Designing a nanobody against Protein UXT homolog

The surface of Protein UXT homolog covered by this nanobody was mostly helical, with a short stretch of strand and loop alongside. It mixed hydrophobic side chains, mainly isoleucine and leucine, with charged ones of both signs.

Target sequence: MNPEEVQEKIKQYENFIEDRLKNDLKEIELILKTKVEKHKDWEEVKEMTKLLRTFKEKNRDMAVKVDIGNGFMVQGEISDYERNYIQIGLGYMLEMDCDEADKYSDIRMKLLQKEIAHFRKLAVDIKVHIKLTLLAMSELQGTMIQPLKVN

Starting nanobody: DVQLVESGGGLVQPGGSLRLSCAASGFTRILSSMGWFRQAPGKEREFIGAIDTEGGDTYYAVSEKGRFTISRDNSKNTLYLQMNSLRPEDTAVYYCAAGFGYPGDLSDPREVNYWGQGTLVTVSS

The predicted pose of the binder on its target:
């Protein structure tokens, strides 16, 4: 390969990294961010079920602050701990008690953990591909500096 | 970046059969689920069913009566909808859908991450 051909190949590798691999990685990272946020939301549901059980056992009403728009908050009270409403898809909310909500949140978190592990593995695959491409570029630049002599 | 393209729609007589195809292209490794919706004139988009792109498990809408079968060709990244015993009320635009979660989540259109352009199926004598 002459020096011009080597430089053209290096440019192709650079474009592949910048235009394809890094973009794919960014897309995966956005997916992971969303799934981690959803997992955190379910953790909060699970923690809320524990809190509701504690207030029920102590026979206490739970004071809450309710945002009714534009940061305007009002004092609310929770006194019925047996009817919780969980969004399950298509805009539907399903009425659940605390035990049902706890179980459902566990199921949703387990699904999310599996999905997160999958996309983390995919991100690692892309990062490895970037490293291998950089190594190929480095080797190609090395052949420019130390050309072999042919009989 | 993923693109979904449906094909196989057309005119068919009542009682007939039709197989729709949806080809996925681009960074398809991010797709965890694919499925089908339909939208009849003047109605909301209706979920038909979905498939897990890894294990191939299928999920159908509760209202689905077993006339439709979803399958996928992993080697071609192609989703199929086999429709049998077609009726005039099956007339609709059929949409391919794909997402990043399990197939059950696709029943909510807000969880769909990619849509195809749709293919028209007309069932008329």

Nothing was measured in a laboratory: every structure and outcome was a computed prediction. Residues are numbered sequentially along each chain, not by an antibody scheme, and belong to the nanobody unless marked as the target's.

The starting model relied chiefly on two binding loops. CDR1 presented Phe27, Arg29 and Ile30 to the target's helices, while CDR3 reached from target Ile31 to target Leu90. Each mutant was built on, and compared with, the best design up to that point, called the working design.

1. Ile30→Thr + Ser32→Phe + Phe100→Pro was flagged as probably far looser than the working design. Ile30 and Phe100 had both rested against target Ile31 and Phe119, while Ser32 had only grazed target His118 and Phe119. The mutant could not be placed reliably. Lost hydrophobic contact or proline's backbone restriction may have contributed.

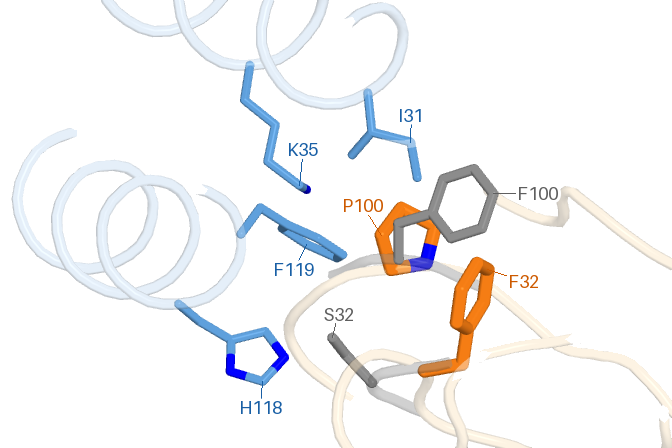
Phe100→Pro and Ser32→Phe laid onto the earlier pose near target Ile31, Lys35, His118 and Phe119, with old side chains gray, new ones orange and target residues blue. Here and below, any dashes link polar atoms that lie close in one sampled model; the text goes by what most predictions agree on, which may be fewer bonds.

2. As a variant of the working design, Gly101→Ala was predicted to be a weaker binder. Gly101 had lain just within reach of target Lys35 and Glu115. No dependable pose emerged, but a methyl group may have taken up room beside these charged residues without offering a hydrogen bond.

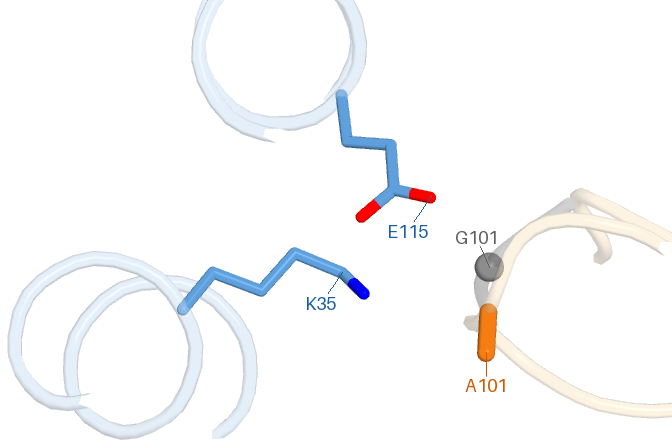
Gly101→Ala beside target Lys35 and Glu115.

3. Versus the working design, Arg29→Gly + Glu54→Ser was predicted to bind far worse. Arg29 had leaned on target Leu122 and formed a salt bridge with target Asp125, whereas Glu54, in CDR2, had merely brushed target His118. The new pose was uncertain. Losing arginine seemed the likelier cause, though it was not tested alone.

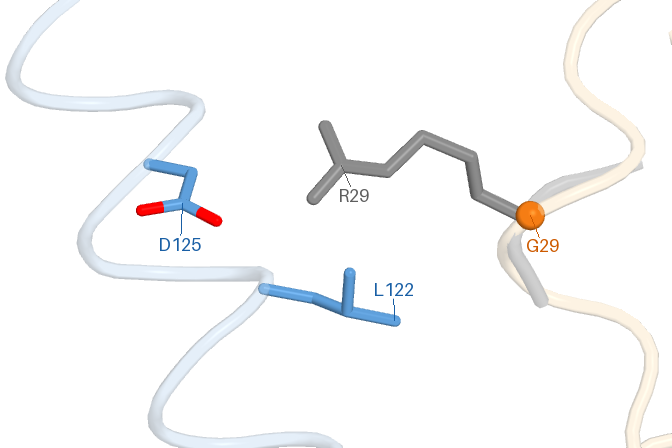
Arg29→Gly beside target Leu122 and Asp125.

4. Within the binder, the Ile30→Leu change decreased predicted affinity. Ile30 had nestled against target Glu27, Ile31 and Phe119, and the mutant had no trustworthy placement. Since the two side chains share size and hydrophobicity, the position of the branch probably mattered.

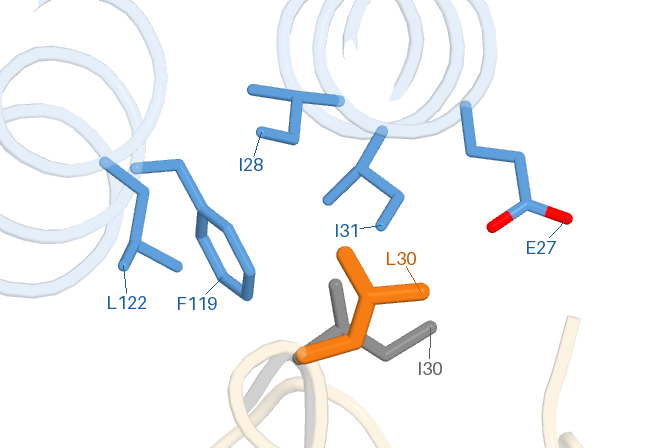
Ile30→Leu among target Glu27, Ile28, Ile31, Phe119 and Leu122.

5. As far as predicted binding went, Ile30→Gly + Phe100→Tyr + Asp105→Gly was detrimental. It removed one side chain facing target Ile31 and Phe119, added a hydroxyl to the other, and gave up the salt bridge from Asp105 to target Arg108. Any of these could have hurt, and the new contacts remained unresolved.

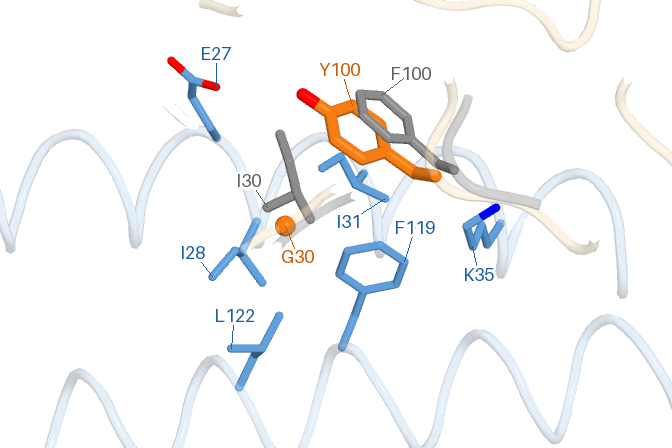
Phe100→Tyr and Ile30→Gly near target Glu27, Ile31, Lys35 and Phe119.

6. Phe27→Arg + Phe100→Met + Pro109→Leu came out as probably much looser than the working design. Phe27 had lain against target Asp24, Ile28 and Ile126, Phe100 against target Ile31 and Phe119, and Pro109 against target Leu90. No convincing complex resulted, perhaps because two aromatic rings had been taken from largely hydrophobic surroundings.

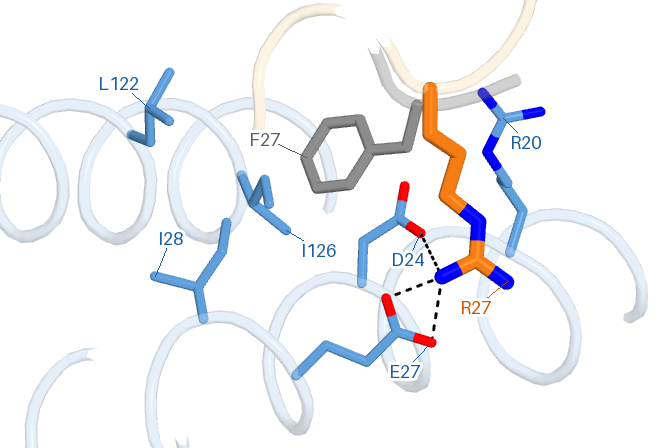
Phe27→Arg near target Asp24, Ile28 and Ile126.

7. The Ile30→Thr + Phe100→Tyr + Arg110→Tyr variant was modelled as a far weaker binder. Arg110 had only skirted target Gln87, Leu90 and Gly91. The other two mutations brought hydroxyls to positions facing target Ile31 and Phe119, plausibly a poor match, although the pose was too uncertain to confirm this.

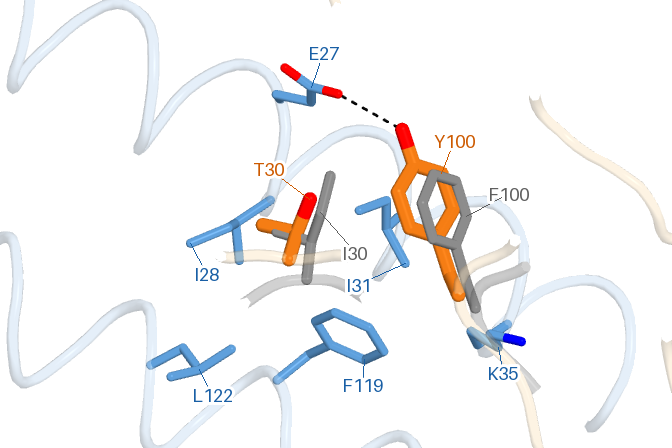
Phe100→Tyr and Ile30→Thr near target Glu27, Ile31, Lys35 and Phe119.

8. Compared with the working design, Pro103→Ala + Asp108→Asn was predicted to bind better. Position 103 made no lasting target contact before or after. Asp108 had touched target Gly89 and Leu90 and hydrogen-bonded to the latter's backbone, whereas Asn108 hardly reached that leucine. The contacts therefore did not explain the gain. Both mutations entered the working design.

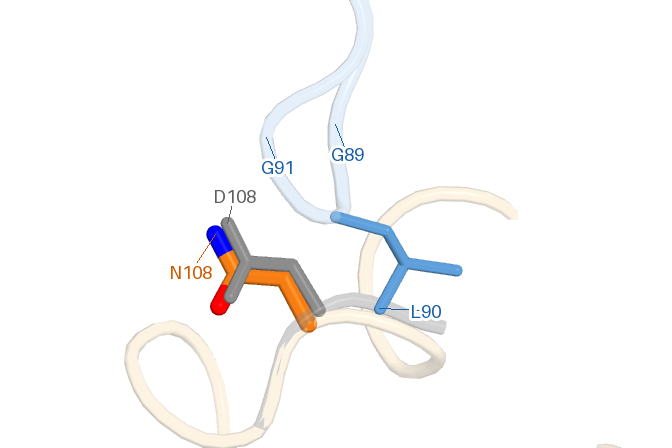
Asp108→Asn beside target Gly89, Leu90 and Gly91.

9. The Phe100→Trp + Tyr102→Asp change lowered the binder's computed affinity. Trp100 kept contact with target Ile31 but lost the backbone hydrogen bond to target Lys35. Asp102 lost the backbone hydrogen bond that tyrosine had made to target Glu115, possibly because the two acidic side chains repelled each other.

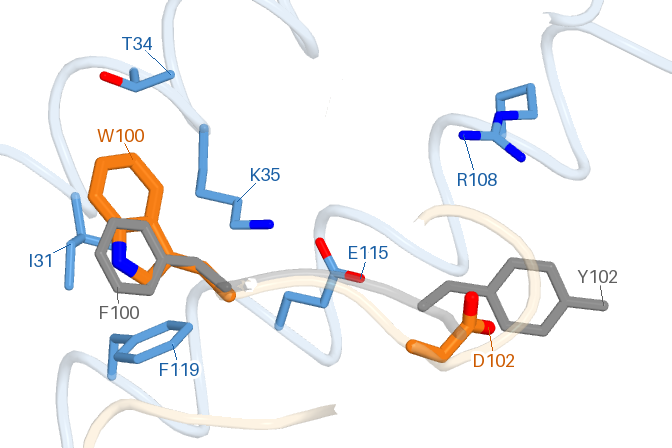
Phe100→Trp and Tyr102→Asp near target Ile31, Lys35, Arg108 and Glu115.

10. For predicted binding, Phe27→Asp + Phe100→Met + Gly101→His was highly detrimental. Phe27 had contacted target Asp24 and Ile28, where aspartate would meet a like charge and a hydrophobic side chain. Phe100 had engaged target Ile31 and Lys35, with Gly101 close to that lysine. Without a credible new pose, the blame could not be divided.

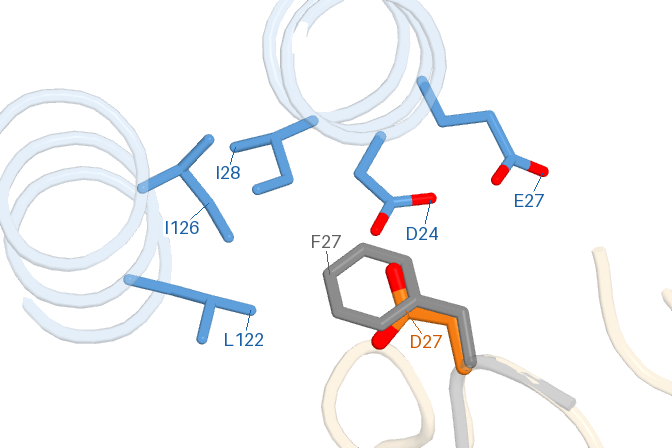
Phe27→Asp laid onto the earlier pose near target Asp24, Glu27, Ile28 and Ile126.

11. Phe100→His + Gly101→Ser + Asn108→Asp was flagged as probably tighter than the working design. His100 preserved the contact with target Ile31 and the backbone hydrogen bond to target Lys35, and Ser101 added a hydrogen bond to the same lysine. The restored Asp108, like asparagine, only grazed target Leu90. Serine may have offered a polar partner that alanine could not, though its effect was not isolated. All three mutations were carried forward.

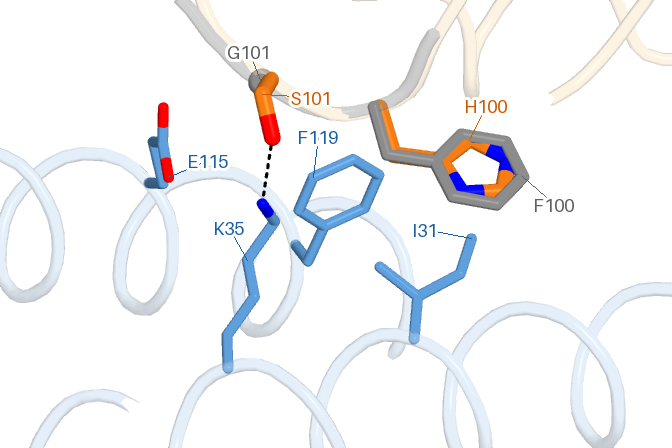
Phe100→His and Gly101→Ser near target Ile31, Lys35, Glu115 and Phe119.

12. As a variant of the working design, Glu54→Asn + His100→Tyr + Tyr114→Trp was expected to be a much weaker binder. Glu54 had been marginal near target His118, but His100 had engaged target Ile31 and Lys35, and Tyr114 had hydrogen-bonded to target Glu27. The larger rings may have disturbed these contacts, although the mutant's placement was unclear.

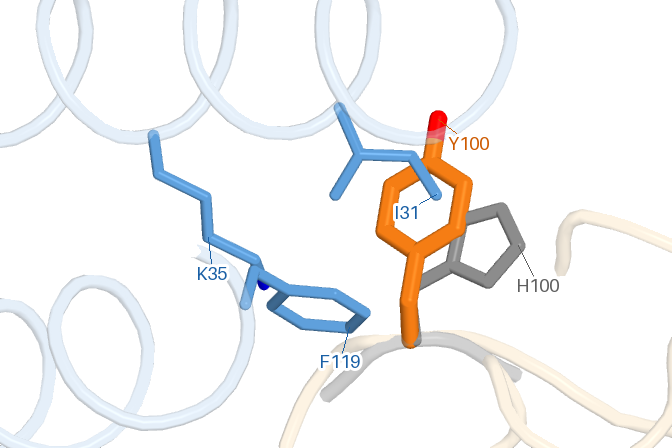
His100→Tyr beside target Ile31, Lys35 and Phe119.

13. Against the working design, Phe27→Tyr + Ser101→Phe + Tyr102→Phe was computed to bind far worse. Tyr27 kept phenylalanine's partners. Phe101 lay against target Thr34, Lys35 and Lys38 but lacked serine's hydrogen bond, while Phe102 kept its backbone bond to target Glu115 and left target Leu111. Elsewhere, Phe47 and Ser107 met target Leu90, and Asp105 no longer sat close to the like-charged target Glu115. These apparent gains seemingly did not repay the losses.

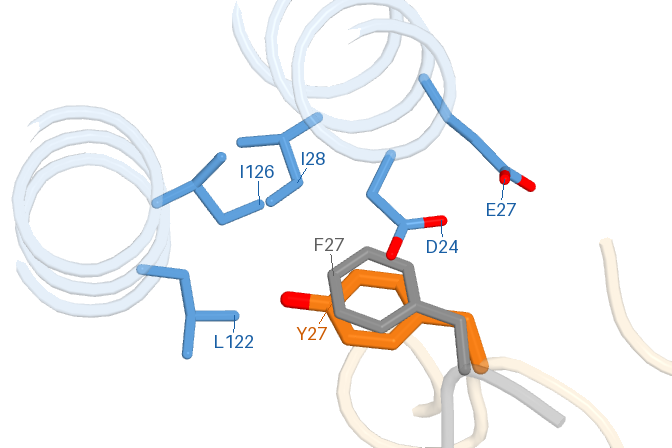
Phe27→Tyr near target Asp24, Ile28 and Ile126.

14. Within the binder, Ser101→Arg + Asp108→Lys sharply decreased predicted affinity. Ser101 had hydrogen-bonded to target Lys35, and Asp108 had brushed target Leu90. No reliable pose was found, but a long, positive side chain beside the target's lysine would plausibly bring both crowding and repulsion.

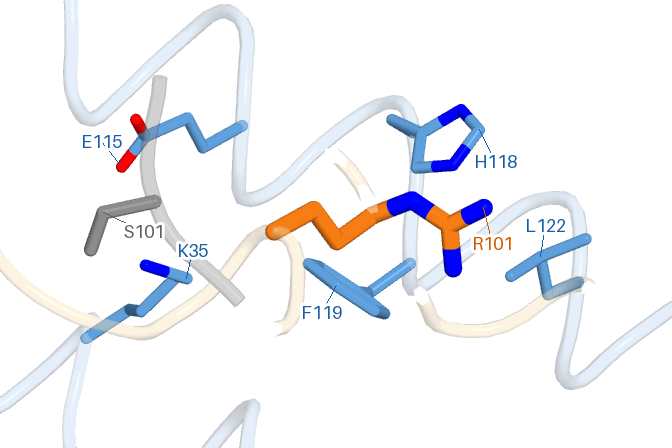
Ser101→Arg laid onto the earlier pose near target Lys35, Glu115, His118 and Phe119.

15. In terms of modelled binding, Arg29→Gly + Asp105→Ile + Ser107→Asn was strongly detrimental. The salt bridges to target Asp125 and Arg108 both vanished, leaving Gly29 faintly touching target His118 and Leu122, and Ile105 just reaching target Arg108. Position 107 stayed peripheral to target Leu90. The lost charge pairs were the likeliest explanation.

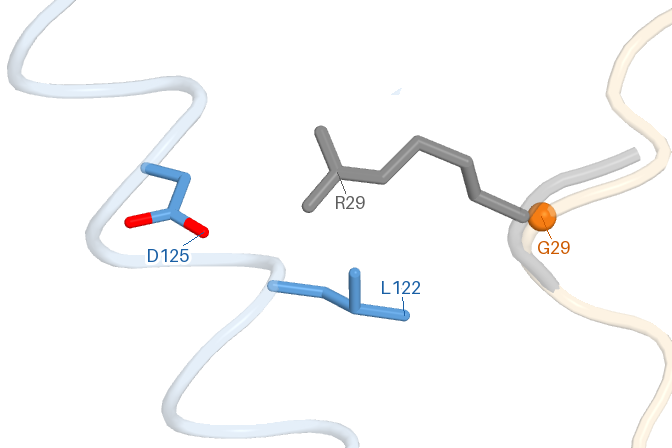
Arg29→Gly near target Leu122 and Asp125.

16. Ser32→Leu came out as probably tighter than the working design. Serine had scarcely reached target His118 and Phe119, whereas leucine settled against both and against target Glu115. Tyr102 also gained close contact with that glutamate. The larger hydrophobic side chain apparently filled spare room at the interface, and it was kept.

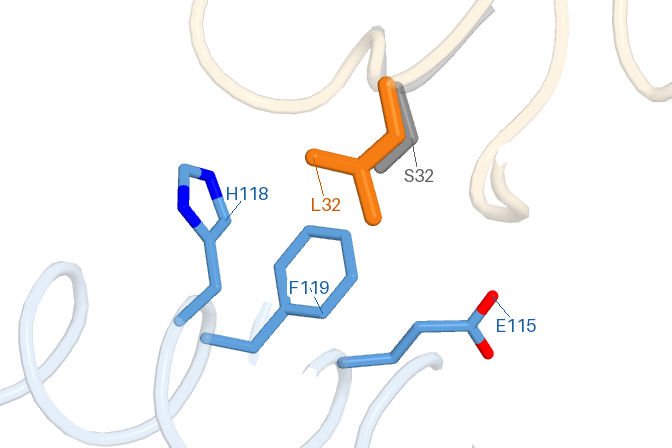
Ser32→Leu beside target Glu115, His118 and Phe119.

The best design overall carried Ser32→Leu + Phe100→His + Gly101→Ser + Pro103→Ala. It was predicted to bind far better than the starting nanobody, with moderate confidence in the modelled interface.

Final sequence: DVQLVESGGGLVQPGGSLRLSCAASGFTRILLSMGWFRQAPGKEREFIGAIDTEGGDTYYAVSEKGRFTISRDNSKNTLYLQMNSLRPEDTAVYYCAAGHSYAGDLSDPREVNYWGQGTLVTVSS

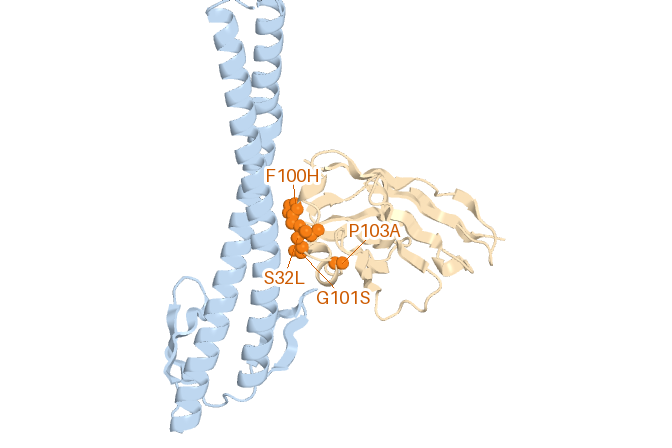
The whole final complex, with the target pale blue, the binder pale orange and side chains that differ from the start as orange spheres.

Overall, the predictions favored hydrophobic coverage of the target's helices by CDR1: Phe27 at target Ile28, isoleucine rather than leucine at position 30 against target Ile31 and Phe119, and Leu32 at target His118 and Phe119. In CDR3 they favored His100 with a small hydrogen-bonding Ser101 at target Lys35, and Tyr102 at target Glu115. Ala103 accompanied a gain without steady target contact. The favored design also kept salt bridges from Arg29, Asp105 and Glu111 to target Asp125, Arg108 and Lys38, respectively, and held Asp108 and Pro109 against target Leu90.

The predictions disfavored mutants with a charge at position 27, any tested replacement for Ile30, alanine or bulky residues at 101, aspartate at 102, or loss of Arg29 or Asp105. Proline, methionine, tyrosine and tryptophan at 100 appeared only in mutants predicted to bind worse. Only positions 30, 32 and 101 were tested singly, so the other preferences remained inferences from combined mutations and modelled contacts.